Client: Which surface of the target does the binder cover?

Consultant: The site is a patch of strand, helix and loop on a protein phosphatase from Planctomycetota, where leucines lie among polar and charged side chains. Every structure and binding effect we discuss is computed rather than measured.

Client: The target sequence is: MAEPYNFSWVDPPLLAAMGRPLELEELDWLRKQGIQLVLTLTENPLRRDWLQEASLLGLHVPVEDMTPPTADQLQECVSAIAKAHEQNMGVAVHCYAGKGRTGTVLAGYFVHRGMSPEEAIAHVRSIRPGSVETPEQEEAIREFARSRNRSS

The starting design, a 79-residue minibinder, is: SHAAGAAGASREVIDWAINFYNTLLLPFELPENAHLILIDNARKRFGADDPSVIKLSKALEKLSDKDELKEFIEELKNL

In silico complex, binder last:
Amino acid sequence: MAEPYNFSWVDPPLLAAMGRPLELEELDWLRKQGIQLVLTLTENPLRRDWLQEASLLGLHVPVEDMTPPTADQLQECVSAIAKAHEQNMGVAVHCYAGKGRTGTVLAGYFVHRGMSPEEAIAHVRSIRPGSVETPEQEEAIREFARSRNRSS
Amino acid sequence: SHAAGAAGASREVIDWAINFYNTLLLPFELPENAHLILIDNARKRFGADDPSVIKLSKALEKLSDKDELKEFIEELKNL
Repeated sequence: MAEPYNFSWVDPPLLAAMGRPLELEELDWLRKQGIQLVLTLTENPLRRDWLQEASLLGLHVPVEDMTPPTADQLQECVSAIAKAHEQNMGVAVHCYAGKGRTGTVLAGYFVHRGMSPEEAIAHVRSIRPGSVETPEQEEAIREFARSRNRSS
Repeated sequence: SHAAGAAGASREVIDWAINFYNTLLLPFELPENAHLILIDNARKRFGADDPSVIKLSKALEKLSDKDELKEFIEELKNL
């Protein structure tokens, strides 16, 4: 069984996080866990032929390492997760190590679910130690929360 | 042509399939085998033994690529 590096369930049964998959067999493993959408935050996408062979949907939202996603990118990620969950589809979110950029998107997800930015960051760090690696990533989560209030 | 095989499926299953394509498949980079993703999800939603799912699945299994899936969905809208 080829479990991806740093894989864990964040909000079972439909949300997981991990490091960047490096082999087709890791994608096959994800499919068997109920993952149907892979959200890729690394600068380069996953191989299209691997996603196809594993029968997985992919969404690529490239974020430069050690930088925050923009509020629009966070909204895109969170909206994709919510849409997949409405259809009972599991989602795995990854960057390279599954910590900084991934943790930022996960915190955005919990803000969407009703947590304050501070609660969301603390929650993600309790599940995945080392998540949300920079102050700029923390601030992006706060900005995301503020932008949602203006839009509603 | 391919969608004709699904003509006896319930309106509920047909409408669900169209919506699933438009909301969850179309916004993403579609793999050439996206029709198989649709089959898997129909089975999860309604059960693999549902007569409409069986008809839909048999029709979808004949597709070769994402462009044929797009045509299939357009034909379903006309059923």

What comes of changing binder aspartate 40 to glutamate?

Consultant: Predicted binding is about the same, so the starting design remains the current lead. This lengthens an acidic side chain in the third helix, but neither version has a reliable placement on the target.

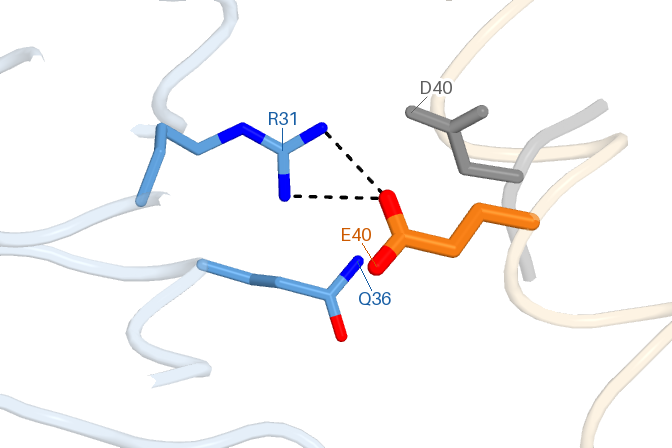
Binder aspartate 40 to glutamate, with the old side chain gray, the new one orange, and target Arg31 and Gln36 blue. These views use one predicted model apiece and draw its polar contacts as dashes; only those that persist from model to model count as bonds in the text.

Client: What about leucine 24 to aspartate, asparagine 33 to arginine and aspartate 40 to lysine?

Consultant: That design is predicted to bind worse and is dropped. It adds charges to the second helix and the following loop, and reverses one in the third helix. Without a dependable arrangement for either design, contacts cannot explain the decline.

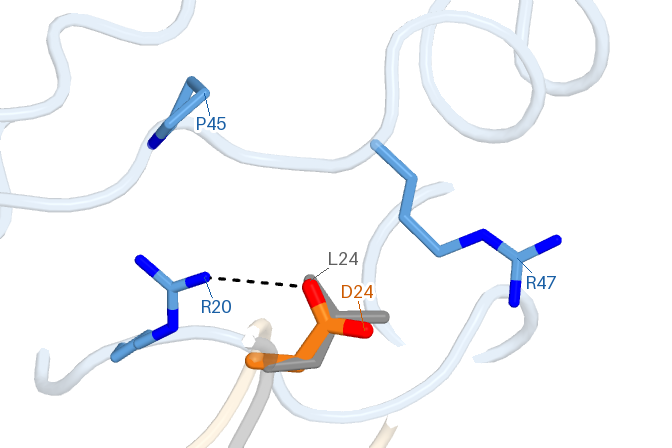
Binder leucine 24 to aspartate, with the old binder laid onto the new pose, beside target Arg20, Pro45 and Arg47.

Client: And glutamate 32 to leucine with asparagine 41 to histidine?

Consultant: This pair is also predicted to bind worse, so the starting design stays. The loop trades an acid for a hydrophobic group and the third helix gains a ring, but where the binder sits remains uncertain.

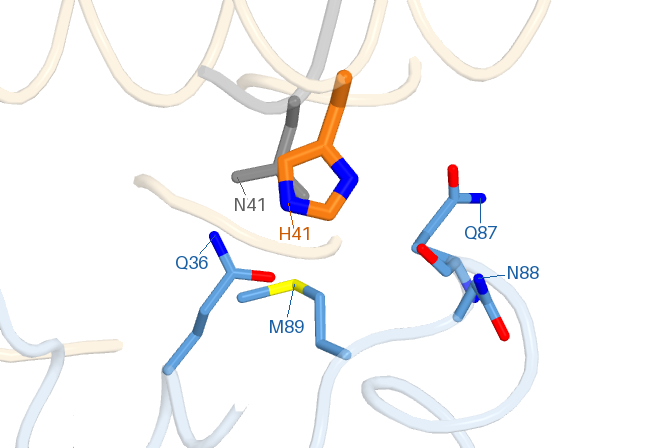
Binder asparagine 41 to histidine, with target Gln36, Gln87, Asn88 and Met89.

Client: How does leucine 25 to lysine fare with aspartate 40 to glutamate?

Consultant: The design is predicted to bind better and becomes the current lead. It now has a defined position, with binder Glu40 forming a salt bridge to the positively charged target Arg31. Binder Lys25, in the second helix, makes no consistent contact. Yet the glutamate alone makes little difference, so the lysine seems to matter indirectly, perhaps by removing a hydrophobic patch that encourages competing orientations.

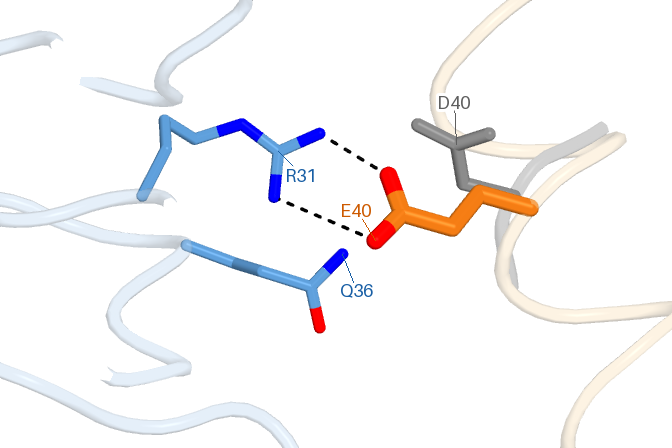
Binder aspartate 40 to glutamate, with target Arg31 and Gln36.

Client: From there, what about glutamate 29 to tryptophan and proline 31 to phenylalanine?

Consultant: Predicted binding is far worse, and neither is kept. In the current lead's loop, Glu29 makes a backbone-to-backbone hydrogen bond with target Gly58, and Pro31 rests against target Gln52. The variant has no clear placement. Two bulky rings and the loss of proline's rigidity may distort the loop.

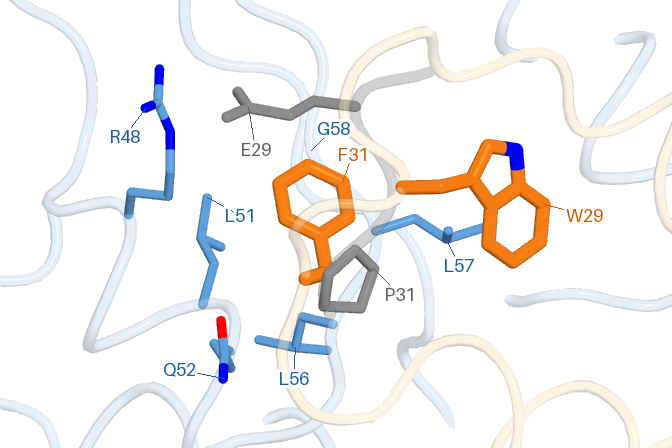
Binder proline 31 to phenylalanine and glutamate 29 to tryptophan, overlaid on the earlier pose, with target Arg48, Gln52, Leu57 and Gly58.

Client: What if the round changes glutamate 40 to aspartate again?

Consultant: It is predicted to bind about equally well, so binder Glu40 stays. The shorter acid still pairs with target Arg31, though binder Thr23 loses its hydrogen bond to target Gln87. This variant differs from the start only by Lys25, which points to that lysine as the source of the earlier gain.

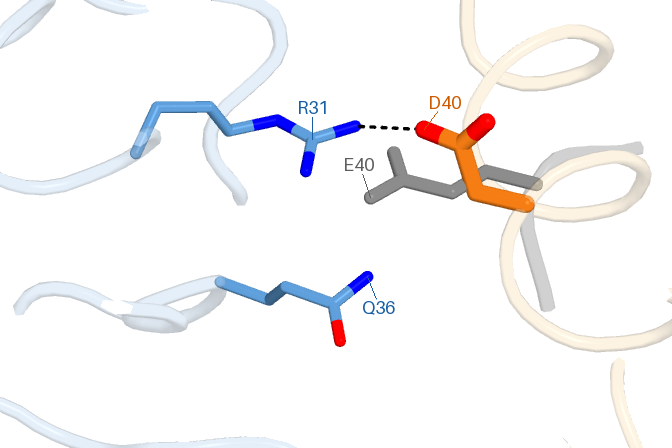
Binder glutamate 40 to aspartate, with target Arg31 and Gln36.

Client: And glutamate 32 to histidine?

Consultant: The prediction is essentially unchanged, and the current lead stands. Binder Glu32 lies against target Gln52, whereas histidine only grazes it, suggesting that this loop contact contributes little. A new hydrogen bond from binder Asn41 to target Gln36 may also compensate.

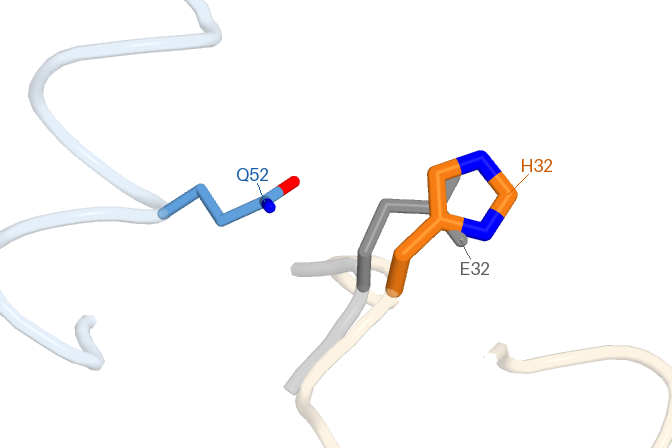
Binder glutamate 32 to histidine, beside target Gln52.

Client: What does asparagine 41 to serine do?

Consultant: The serine version is predicted to bind worse and is set aside. Binder Asn41 only brushes target Gln36, Gln87 and Met89, while serine makes a hydrogen bond to that Gln36. The contacts do not explain the loss, and an added hydrogen bond evidently guarantees nothing.

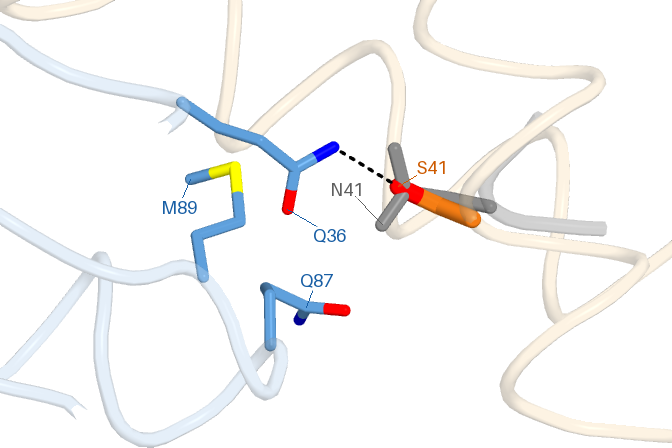
Binder asparagine 41 to serine, with target Gln36, Gln87 and Met89.

Client: How about phenylalanine 20 to tyrosine with isoleucine 37 to proline?

Consultant: Far worse binding is predicted, so both are discarded. In the current lead, Phe20 sits against target Gln87 and Met89, and Ile37 against target Ser55 and Leu57. The variant cannot be placed reliably. Proline lacks the backbone hydrogen a helix uses and may disrupt the third helix, though the tyrosine could contribute too.

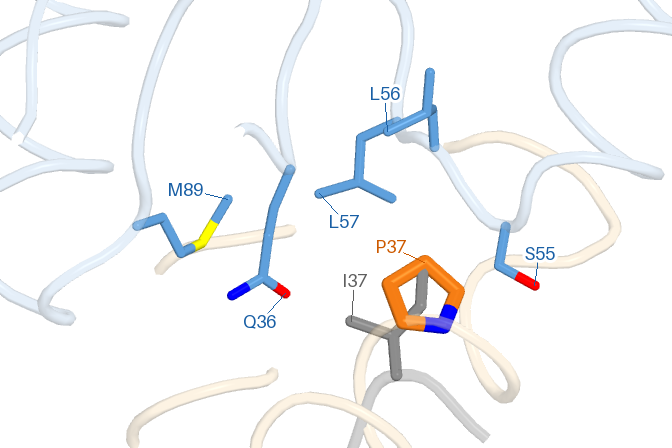
Binder isoleucine 37 to proline, with target Gln36, Ser55, Leu56, Leu57 and Met89.

Client: And glutamate 29 to tyrosine, glutamate 32 to lysine and glutamate 40 to arginine?

Consultant: This design is predicted to bind far worse and goes no further. The three binder acids contact target Gly58, Gln52 and Arg31 respectively, and without them no clear arrangement emerges. Arginine facing target Arg31 would plausibly turn attraction into repulsion, but this round does not isolate that effect.

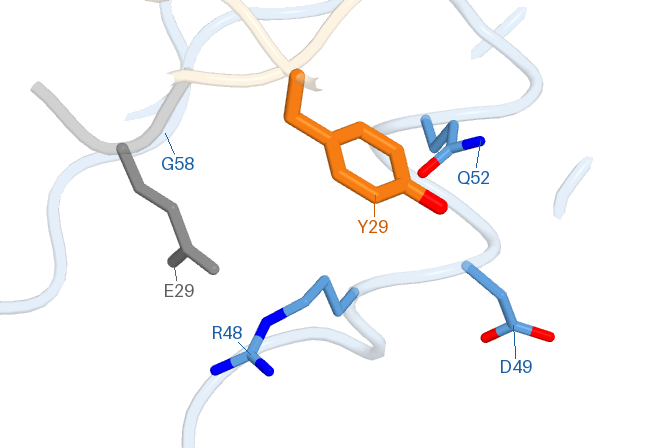
Binder glutamate 29 to tyrosine, overlaid on the earlier pose, with target Arg48, Asp49, Gln52 and Gly58.

Client: What about glutamate 32 to leucine with glutamate 40 to histidine?

Consultant: Again predicted binding is far worse, and the current lead holds. The binder's position becomes uncertain. Histidine cannot supply the negative charge that pairs with target Arg31, and leucine may suit the polar target Gln52 poorly. Either could be responsible.

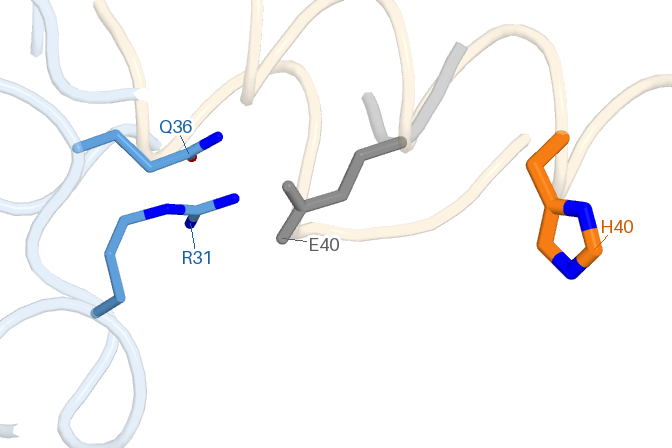
Binder glutamate 40 to histidine, overlaid on the earlier pose, with target Arg31 and Gln36.

Client: What follows from threonine 23 to glutamine and proline 31 to leucine?

Consultant: The pair is predicted to bind far worse and is not kept. Binder Thr23, in the second helix, touches target Lys83 and hydrogen-bonds to target Gln87, while binder Pro31 meets target Gln52. The variant has no settled placement. Both rounds replacing this proline fare badly, hinting that its rigidity matters, although each includes another change.

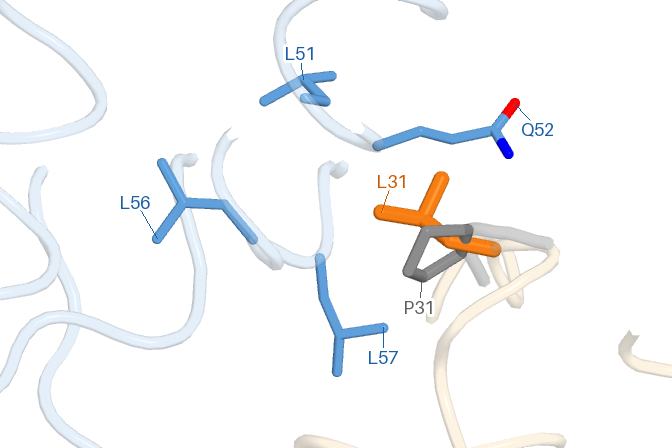
Binder proline 31 to leucine, with target Leu51, Gln52, Leu56 and Leu57.

Client: And asparagine 19 to serine with asparagine 41 to glutamine?

Consultant: Binding is predicted to be worse, so both asparagines stay. Binder Ser19 loses a faint contact with target Gln87, while binder Gln41 skims target Gln36, Gln87 and Met89 much as asparagine does. Such small differences leave the result unexplained.

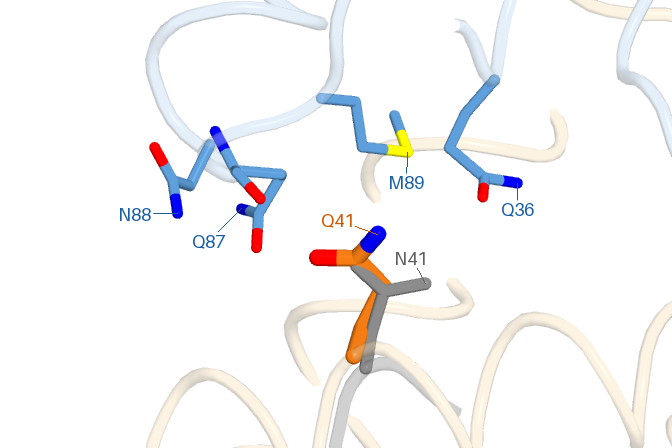
Binder asparagine 41 to glutamine, with target Gln36, Gln87, Asn88 and Met89.

Client: How do phenylalanine 20 to leucine and leucine 30 to methionine fare?

Consultant: With both, the design is predicted to bind better and becomes the current lead. Binder Leu20 keeps contact with target Gln87 but gives up target Met89. In the loop, binder Met30 settles against target Leu57, which the leucine hardly reaches, perhaps because methionine is longer and more flexible. Target Ser55 now meets binder Pro31 and Asn33 instead of Ile37, and binder Asn41 gains a hydrogen bond to target Gln36. Neither change can be credited alone.

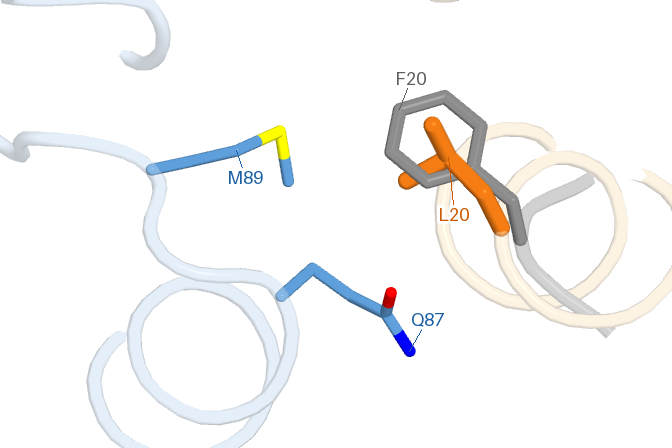
Binder phenylalanine 20 to leucine, with target Gln87 and Met89.

Client: What about phenylalanine 28 to glutamate with asparagine 41 to threonine?

Consultant: That variant is predicted to bind far worse and is dropped. Binder Phe28 reaches from the loop onto target Leu37, Leu57, Leu59 and Ala80. Burying a charge on that hydrophobic patch would be costly, which may explain why the variant finds no clear position. The threonine also replaces a hydrogen-bond partner of target Gln36.

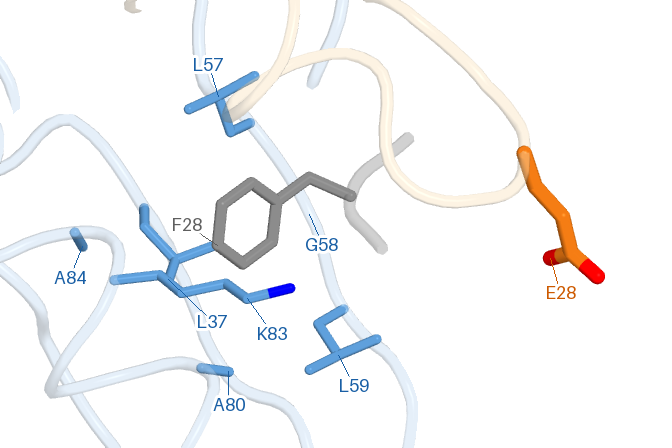
Binder phenylalanine 28 to glutamate, overlaid on the earlier pose, with target Leu37, Leu57, Leu59 and Ala80.

Client: And leucine 24 to isoleucine?

Consultant: Better binding is predicted, making this the current lead. Both side chains lie against target Leu57 and Met89, so the contacts alone give no reason. Isoleucine branches closer to the backbone and may fit this nonpolar surface more snugly.

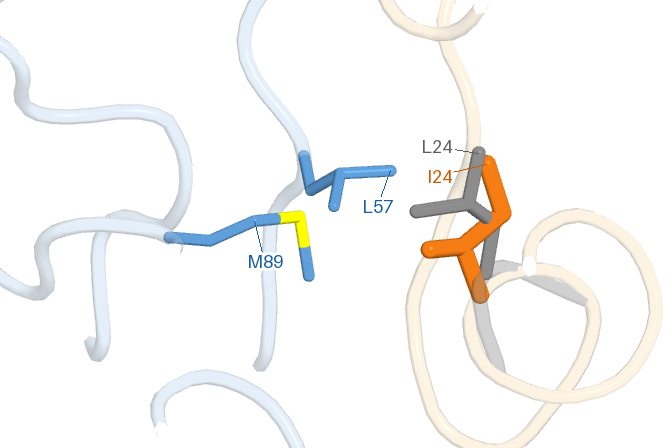
Binder leucine 24 to isoleucine, with target Leu57 and Met89.

Client: What of leucine 20 to glutamine, isoleucine 37 to phenylalanine and asparagine 41 to arginine?

Consultant: Together they make predicted binding far worse, and none is kept. The original residues meet target Gln87, Leu57 and Gln36 respectively, while the variant lacks a dependable placement. Larger side chains on the third helix may crowd the interface, and the arginine may be repelled by target Arg31.

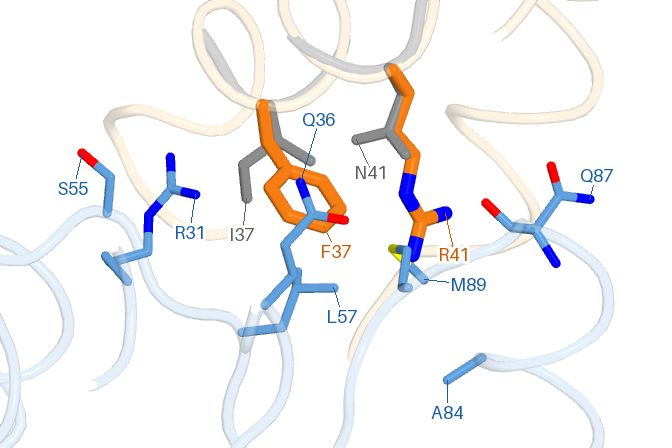
Binder isoleucine 37 to phenylalanine and asparagine 41 to arginine, overlaid on the earlier pose, with target Arg31, Gln36, Leu57, Gln87 and Met89.

Client: And proline 27 to tyrosine, glutamate 32 to aspartate and asparagine 33 to lysine?

Consultant: This combination is predicted to bind better and takes over as the current lead. Binder Tyr27, in the second helix, keeps the contact with target Lys83 but not target Leu59. Binder Asp32 makes a backbone hydrogen bond to target Gln52. Binder Lys33 loses the hydrogen bond to target Ser55 and scarcely reaches it, and binder Thr23 lets go of target Lys83 and Gln87. A ring against the target lysine's hydrocarbon stem, or the new hydrogen bond, might outweigh those losses, but the effects cannot be separated.

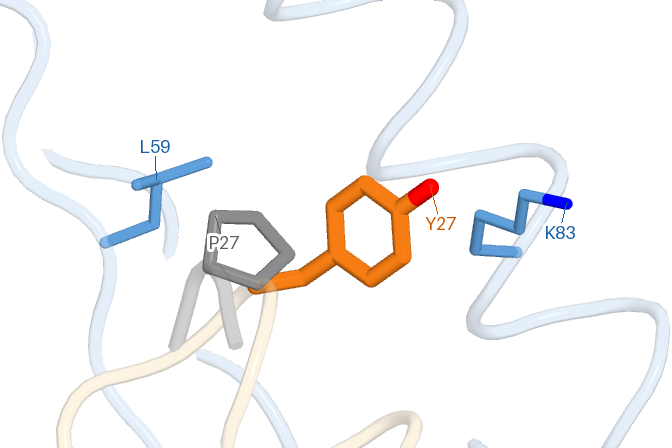
Binder proline 27 to tyrosine, with target Leu59 and Lys83.

Client: What does lysine 44 to methionine do?

Consultant: The design is predicted to bind far worse, so the lysine stays. Binder Lys44, in the third helix, hydrogen-bonds to the backbone of target Asn88. Methionine has no amino group to donate that bond and only brushes target Gln36 and Asn88. As the sole change, it suggests that the bond or the charge matters greatly.

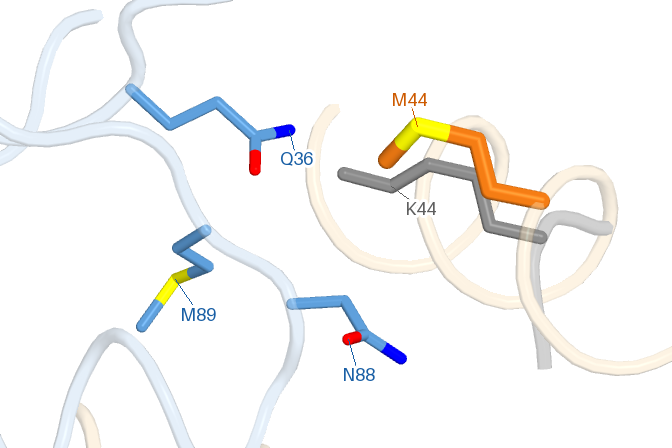
Binder lysine 44 to methionine, with target Gln36, Asn88 and Met89.

Client: Which design is best overall?

Consultant: The current lead, which is predicted to bind far better than the start and has a confidently modelled interface. Its changes give it Leu20, Ile24, Lys25, Tyr27, Met30, Asp32, Lys33 and Glu40.

Its sequence is: SHAAGAAGASREVIDWAINLYNTIKLYFEMPDKAHLILIENARKRFGADDPSVIKLSKALEKLSDKDELKEFIEELKNL

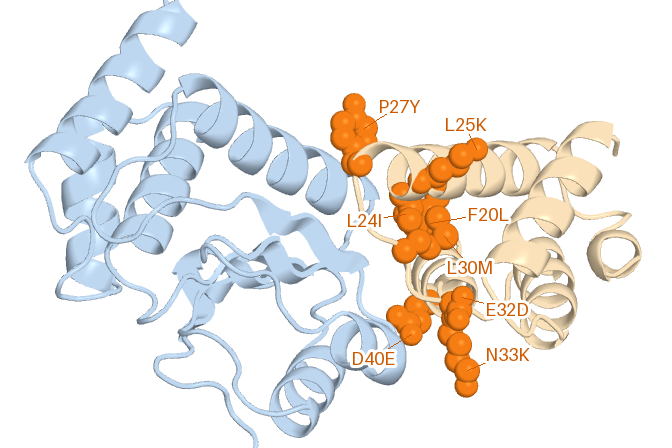
The whole final complex, with the target pale blue, the binder pale orange and side chains that differ from the start as orange spheres.

Client: So what does this target want from a binder?

Consultant: The predictions favor a hydrophobic center, with binder Ile24, Phe28 and Ile37 gathered on target Leu57 and the phenylalanine also covering target Leu37 and Ala80. Alongside, binder Leu20 and Tyr27 rest on target Gln87 and Lys83. They favor a loop that keeps Pro31 against the target and allows backbone hydrogen bonds from binder Glu29 to target Gly58 and from binder Asp32 to target Gln52.

On the binder's third helix, they favor either acid at 40 for target Arg31, asparagine at 41 for target Gln36, and lysine at 44 for the backbone of target Asn88. Lysine is also preferred to leucine at binder position 25, despite making no steady contact.

They disfavor serine at binder position 41 and methionine at 44. Less certainly, since these changes come in combinations, they argue against a charge at 28, replacing Pro31, proline or a bulky ring at 37, and losing the acid at 40.